Side-chain substitutions in a minibinder against a TetR family regulator

The target is a TetR family transcriptional regulator from Actinopolyspora righensis.

Target sequence, possibly one domain of the protein: MPQTRALRTRDRALKAGAFEFAQHGYSGTTLTDIARTAGITLGALTFHFATKRALAEAVCLHGRRVTEDETNRVITSSSPALQVIIDITYILIRLLREDDSVRALNRLGRERITSNWHDSWLPHVHALSERAGAEGKISPTSDPLTLTMFATGIVSVVETSILDVACSQTNTPSSVQVEQMWETILRAILPKEVKELPQPGLSRF

Starting binder sequence: MSNLSKKERKEAYRKYLEKLNKEAREKLVEALMKIYRNEHPNATEEELEAQRKYDRDILERSDKIYIKFQLGE

Modelled complex:
């Protein structure tokens, strides 16, 4: 069926574009490379995406949608705000490891081709940090805004390690290492009477 | 306070965020270095200092992202 074939071709172009932009960035990628990776002609590619910028925008839009869809599952839960923040960081790290569109969005945002990937999740984490403070779950001597900074920092370590692995330097932090980061931070900001630290739920990567 | 210009209030808030970020950053650096030492028990003092600088550099860039967000920049 012509419409079904056209949708498959567009999807292949998007997937190939996401892979190529994630691996080589905007300036390091050509439409010819993407068409080759997708297994389609350049003409078929340009029928769906007339320019490299149009394809990059579509890839980045998909990466933002994936990020929003995945994080919304925990944002809309009734869990304590601190638990939701932790779960979000696990989701974000899994997406950086496993999703070409998210990796492409992250890289192209750092290259200033598009808005940053952080825009798709940072406002939610910030609102949750304020809610965690209002819930009375962090030490009164700690500013709840530091939760946003810790979450952003943990994610940034993983973002940077992915680029360094591409340069053959280090491995991306494991879920155990991310848990250790959170454990150390939480012992510093939770009231002393709290003995059991929040644990990642189903969001573990 | 009410007499401060919009620009002056924004700059004061930026300084507050930078101070808060510095405190948070140092705690996260310690968490990262604890992990690194456990995984590299034979690391030299030079390797440890290089790793600490690397971790700090990452987190300083992260601070800029957060501050830009908070200031609407």
């Amino acid at each position: 069926m012509p419409q079904t074939r056209a949708l498959r071709t567009r999807d292949r172009a998007l997937k190939a574009g996401a892979f190529e932009f994630a691996q080589h960035g905007y300036s390091g990628t050509t439409l010819t490379d993407i068409a080759r990776t997708a297994g389609i002609t350049l003409g078929a590619l340009t029928f769906h995406f007339a320019t490299k910028r149009a394809l990059a925008e579509a890839v980045c839009l998909h990466g933002r949608r994936v990020t929003e869809d995945e994080t919304n599952r925990v944002i809309t839960s009734s869990s304590p705000a601190l638990q939701v923040i932790i779960d979000i960081t696990y989701i974000l790290i899994r997406l950086l490891r496993e999703d070409d569109s998210v990796r492409a969005l992250n890289r192209l945002g750092r290259e200033r081709i598009t808005s940053n990937w952080h825009d798709s999740w940072l406002p939610h984490v910030h609102a949750l940090s304020e809610r965690a403070g209002a819930e009375g779950k962090i030490s009164p001597t700690s500013d709840p805004l530091t939760l946003t900074m810790f979450a952003t920092g943990i994610v940034s370590v993983v973002e940077t390690s992915i680029l360094d692995v591409a340069c053959s330097q280090t491995n991306t932090p494991s879920s155990v290492q991310v848990e250790q980061m959170w454990e150390t931070i939480l012992r510093a900001i939770l009231p002393k009477e709290v003995k059991e630290l929040p644990q990642p739920g189903l969001s573990r990567f | 306070m009410s007499n401060l210009s919009k620009k002056e209030r924004k700059e004061a808030y930026r300084k507050y965020l930078e101070k808060l970020n510095k405190e948070a950053r140092e705690k996260l650096v310690e968490a990262l270095m604890k992990i690194y030492r456990n995984e590299h028990p034979n690391a030299t003092e030079e390797e440890l200092e290089a790793q600490r600088k690397y971790d700090r550099d990452i987190l300083e860039r992260s601070d800029k992202i957060y501050i830009k967000f908070q200031l609407g920049e």

Every structure here is a prediction, and every effect on binding comes from a computed assessment of the interface rather than from an experiment.

The first mutant carries L20Y, in helix 1 of the binder, and is expected to be a much weaker binder than the starting design. The original leucine lies against target residues D143, L145 and M149, where a medium-sized aliphatic side chain suits the two hydrophobic neighbours. With tyrosine, the complex cannot be modelled reliably, so there are no new contacts to interpret. The larger, rigid ring may simply not fit. The starting design remains the current lead.

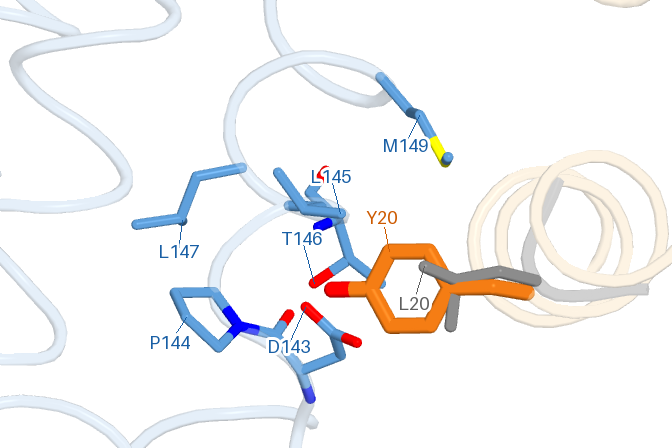
L20Y laid onto the earlier design's pose, with the old side chain in gray, the new one in orange, and target residues including D143, L145, T146 and M149 in blue. Only one of the repeated predictions is pictured each time, with dashes for its possible hydrogen bonds; a bond that most other predictions lack is treated as absent in the text.

With I65R, in helix 2, the design is expected to be a much stronger binder. Isoleucine touches only target H118, whereas arginine keeps that contact and also reaches target N116. Elsewhere, binder A24 meets target T146, binder S62 forms a hydrogen bond to target T152, and binder Y66 settles against target L122. A long, flexible side chain with a polar tip plausibly suits the histidine and asparagine better than a short hydrophobic one does, although the other adjustments may contribute. This mutant becomes the current lead.

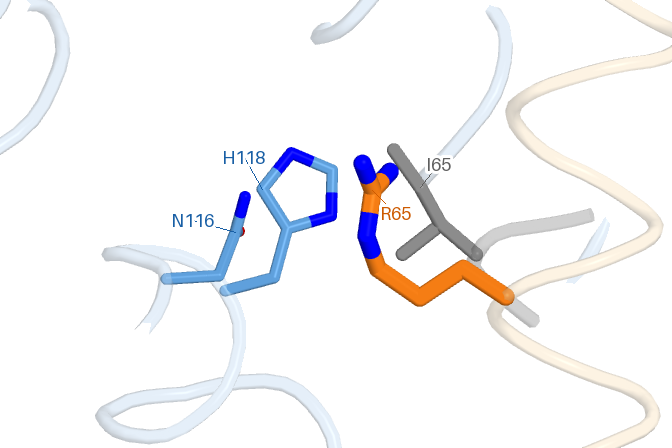
I65R beside target residues N116 and H118.

Adding A24S in helix 1 leaves predicted binding essentially unchanged. Alanine sits against target T146, M149 and F150, and serine retains the methionine and phenylalanine contacts. Binder R65 gains a hydrogen bond to target H118, while binder K27 loses touch with target A188. Serine seems small enough for this largely hydrophobic spot, but its hydroxyl brings no evident advantage. The current lead keeps alanine.

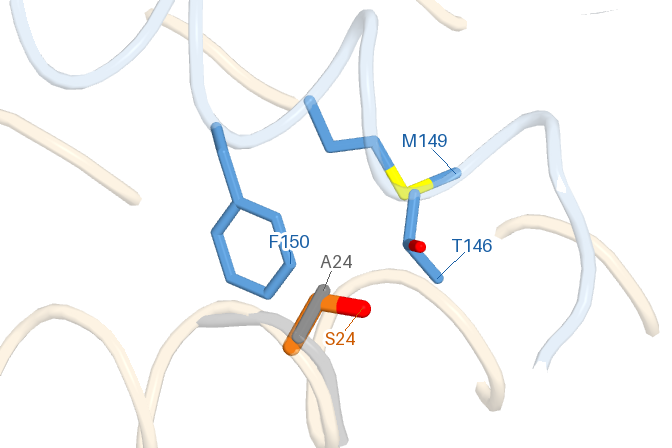
A24S with target residues T146, M149 and F150.

The K27F mutant, also in helix 1, is expected to be a weaker binder than the current lead. Lysine rests on target F150 and A188, presumably through the hydrocarbon part of its side chain. Phenylalanine keeps both and adds target T184 and I185. However, binder L28 parts from target I154, binder A31 parts from target T184, and the hydrogen bond between binder S62 and target T152 disappears. The ring appears to gain its contacts at the expense of the surrounding fit, and the substitution is dropped.

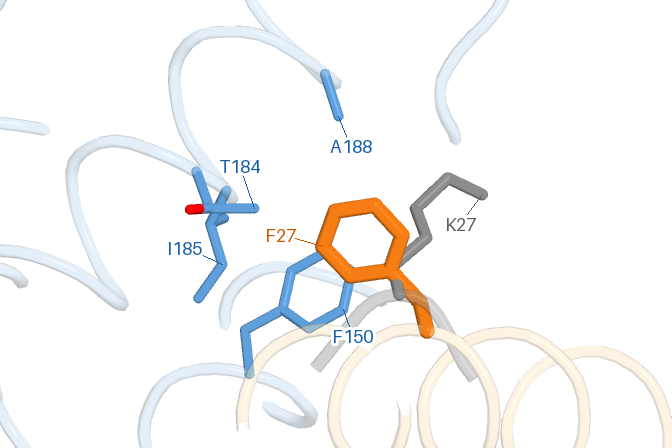
K27F among target residues F150, T184, I185 and A188.

F69I, near the end of helix 2, is expected to make neither a stronger nor a weaker binder. The phenylalanine ring covers target L122, P123 and H126, while isoleucine shifts toward H118 and D119 and stays on L122. Binder Y16 and L20 both pick up target L145. Against this, binder R65 comes close to the similarly charged target R110, binder K27 and Y66 lose their packing against target A188 and H126 respectively, and binder S62 loses its hydrogen bond to target T152. The gains and losses may roughly cancel. Phenylalanine stays in the current lead.

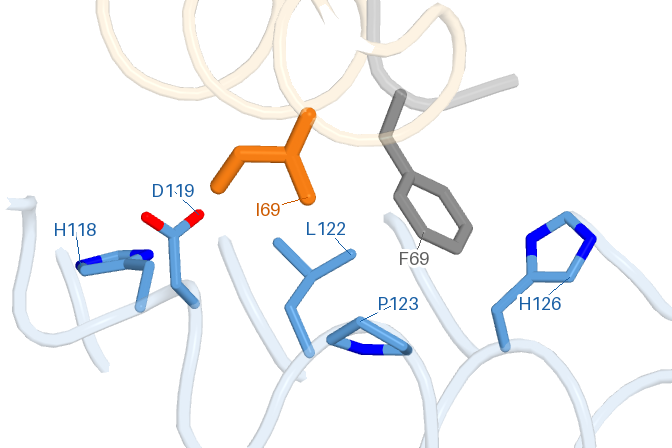
F69I with target residues H118, D119, L122, P123 and H126.

Shortening a helix 1 side chain with L32A gives what is expected to be a stronger binder. Leucine presses against target V157 and M181, which alanine only grazes. The neighbouring binder A31 now meets target M181 and I185, and binder L20 gains target L145. Some contacts lapse: binder A24 with target T146, binder I35 with target M181, and the hydrogen bond from binder S62 to target T152. One reading is that removing bulk lets this stretch of helix sit more comfortably on the hydrophobic surface. The mutant, carrying I65R+L32A, becomes the current lead.

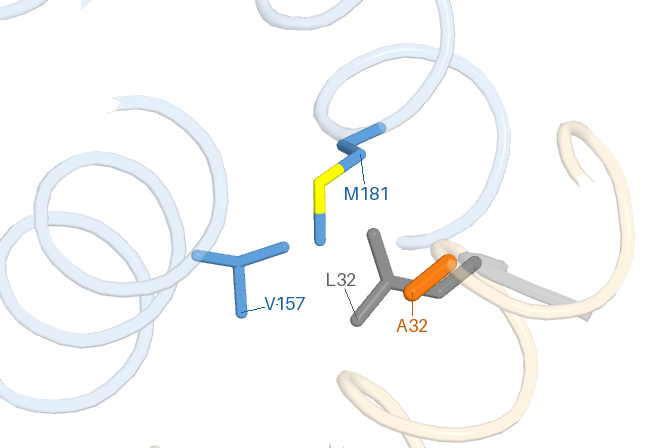
L32A beside target residues V157 and M181.

On this background, L20I in helix 1 is expected to be a weaker binder. Leucine contacts target D143, L145 and M149, whereas isoleucine keeps D143 and exchanges the two hydrophobic partners for T146. Binder L28 also loses target I154. The two side chains have the same volume, but isoleucine branches closer to the backbone. Together with L20Y, this suggests that the site is sensitive to shape and that hydrophobic character alone is not enough. Leucine is retained.

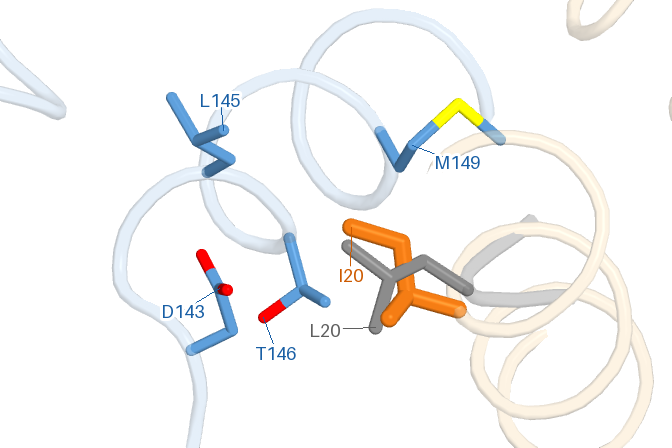
L20I with target residues D143, L145, T146 and M149.

The helix 2 substitution L59A is expected to produce a far weaker binder. Leucine lies over target G153 and V157, and alanine makes no consistent contact with the target. Helix 1 is affected too: binder L28 gains target M181 but loses F150 and I185, and binder L20 loses target L145. Glycine leaves a hollow in a helix surface that a partner's side chain can fill, so leucine probably fills this space while also supporting the packing of helix 1. The current lead is unchanged.

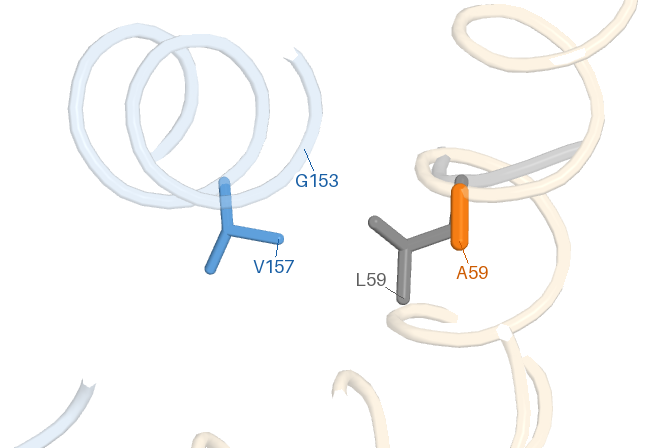
L59A beside target residues G153 and V157.

For Y66E, further along helix 2, the expectation is a much weaker binder. Tyrosine fits against target L122, T148 and M149 and forms a hydrogen bond to H126, combining a broad nonpolar face with a polar tip. No dependable arrangement of the complex emerges for the glutamate mutant. A likely explanation is that it removes the ring and puts a charge in a mostly nonpolar setting, where shedding water is costly. Tyrosine is kept.

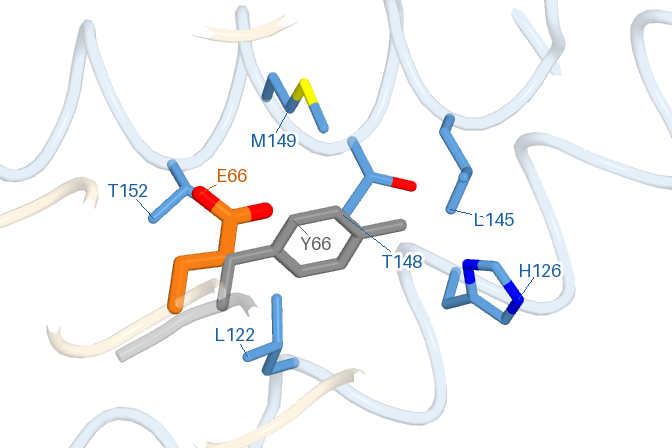
Y66E with target residues L122, H126, L145, T148, M149 and T152.

The Y36F mutant, in helix 1, is expected to bind about as well as the current lead. Both tyrosine and phenylalanine lean on Q169 in a target loop, and no other contacts change. The ring therefore seems sufficient for this contact, with the hydroxyl contributing little. The substitution is not carried forward.

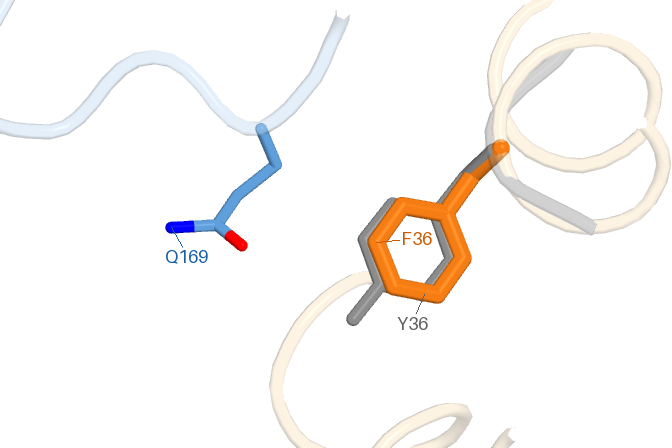
Y36F beside target residue Q169.

Q51I places a branched hydrophobic residue in helix 2, and the result is expected to be a far weaker binder. The binder's glutamine lies against target Q169, while isoleucine finds no lasting partner on the target. A longer, polar side chain may be better suited to this loop, although the loss of that contact does not fully explain the size of the effect. The current lead keeps glutamine.

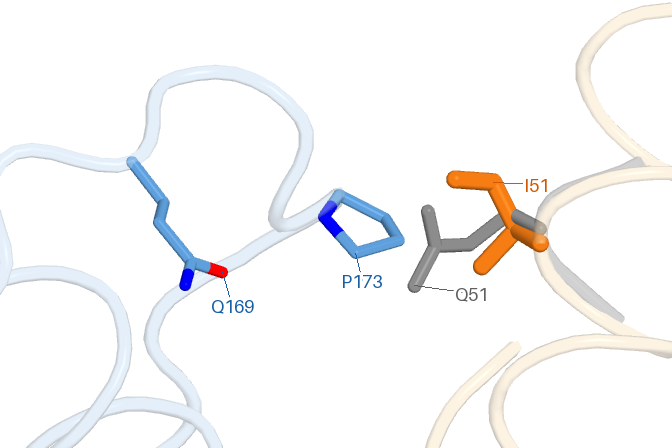
Q51I with target residues Q169 and P173.

At the same position, Q51L is also expected to be a much weaker binder than the current lead. Leucine gives up target Q169 and only brushes C167. In addition, binder A31 loses target I185 and binder I58 loses target V157. Moving the branch point away from the backbone does not restore the contact, so isoleucine's particular shape is unlikely to be the whole problem. This substitution is set aside as well.

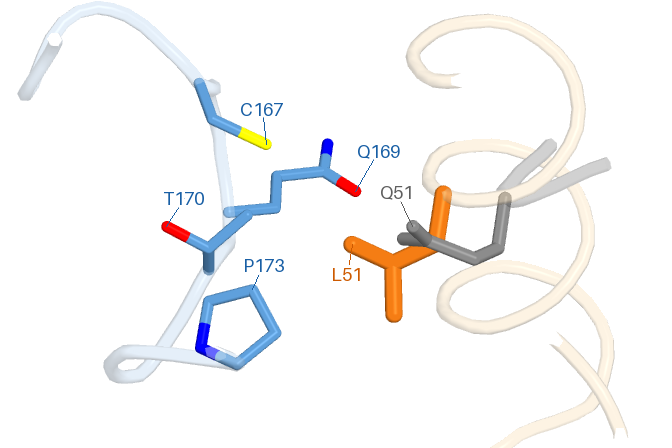
Q51L with target residues C167, Q169, T170 and P173.

With the small polar replacement Q51S, the design is expected to be a weaker binder. Serine maintains no contact with target Q169 or any other target residue. Binder Y36 also comes away from target Q169, binder E39 loses its hydrogen bond to target T170, and binder A31 loses target I185. The penalty is milder than for isoleucine or leucine, which suggests that polarity helps here but that glutamine's reach is also needed. Glutamine remains in place.

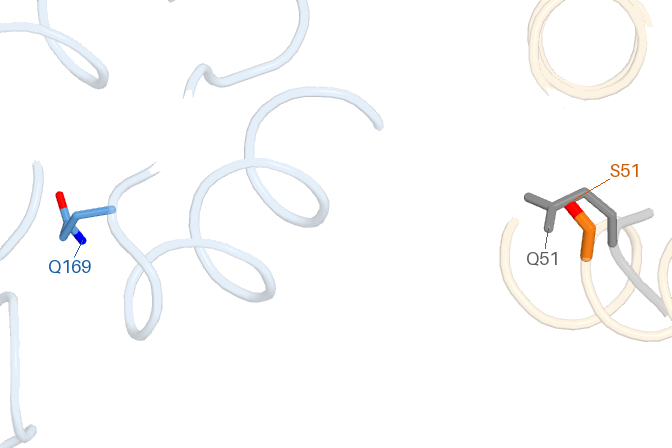
Q51S beside target residue Q169.

A weaker binder is expected from Y54P, in helix 2. Tyrosine forms a hydrogen bond to target D164 and rests against Q169, and proline holds neither. Binder L20 and I58 also lose target L145 and V157 respectively. Proline lacks the backbone amide hydrogen used in helical hydrogen bonding, so distortion of the helix may add to the loss of the side chain, but this mutant cannot separate the two effects. The current lead stands.

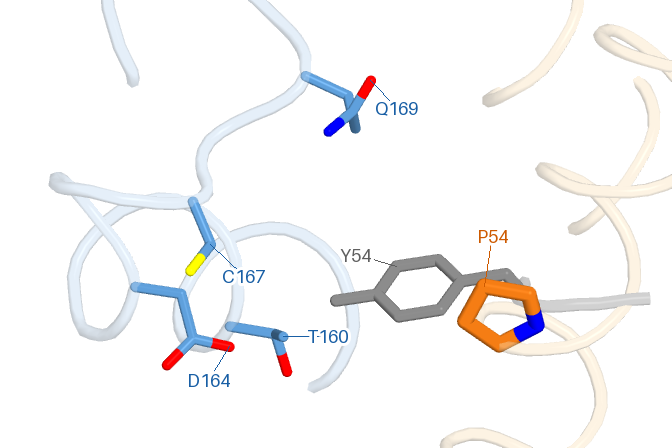
Y54P with target residues T160, D164, C167 and Q169.

The I58A mutant, one turn further along helix 2, is expected to be a much weaker binder. Isoleucine spans target S156, V157 and T160, of which alanine reaches only T160. Binder Y54 gains packing against target D164, but binder A31 loses target I185 and binder Y36 loses target Q169. As at the adjacent binder position 59, aliphatic bulk appears necessary to cover the target helix around V157. Isoleucine is retained.

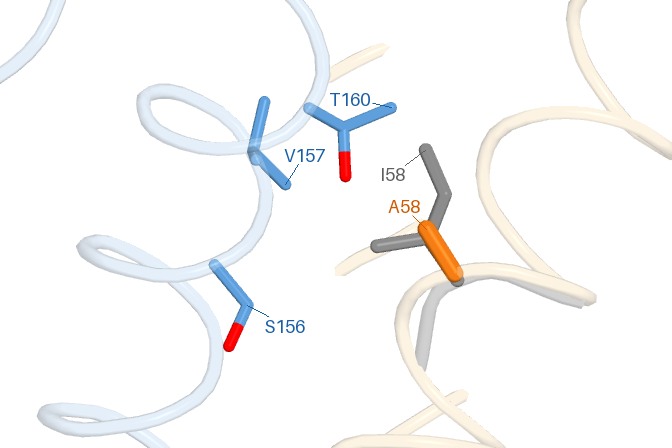
I58A with target residues S156, V157 and T160.

The best design overall carries I65R+L32A. It is expected to be a much stronger binder than the starting design, and its interface is predicted with confidence.

Final binder sequence: MSNLSKKERKEAYRKYLEKLNKEAREKLVEAAMKIYRNEHPNATEEELEAQRKYDRDILERSDKRYIKFQLGE

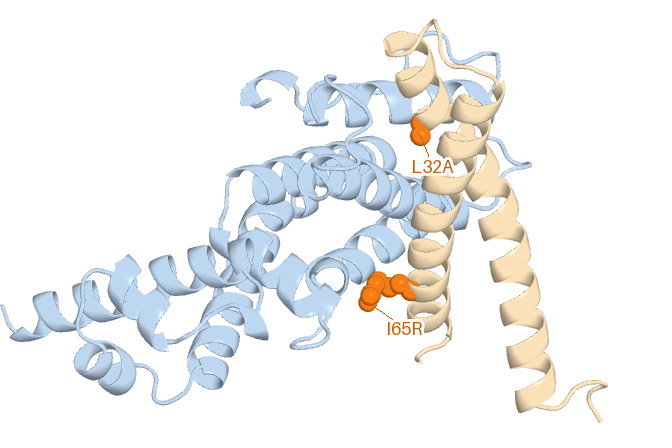
The whole final complex, with the target in pale blue, the binder in pale orange, and the side chains changed by I65R+L32A as orange spheres.

The predictions favor a binder that covers the target's hydrophobic helical surface with side chains of closely matched size. In helix 2, binder I58 and L59 supply aliphatic bulk over target G153, V157 and T160, and binder Y66 provides a ring against target L122 and M149 with a hydrogen bond to H126. In helix 1, leucine is preferred at position 20, facing target L145 and M149. Binder L28 also sits in this core, though it is never varied. Alanine is favored over leucine at binder position 32, and either alanine or serine serves at position 24.

Around that core, the predictions favor polar side chains with enough reach: binder R65 toward target N116 and H118, binder Q51 toward target Q169, and binder Y54 toward target D164 and Q169. Binder E39, also untested, forms hydrogen bonds to the target loop from T170 to T172. Binder position 36 accepts tyrosine or phenylalanine, and position 69 accepts phenylalanine or isoleucine. The binder substitutions to avoid, by these predictions, are tyrosine or isoleucine at 20, phenylalanine at 27, aliphatic or short residues at 51, proline at 54, alanine at 58 or 59, and glutamate at 66.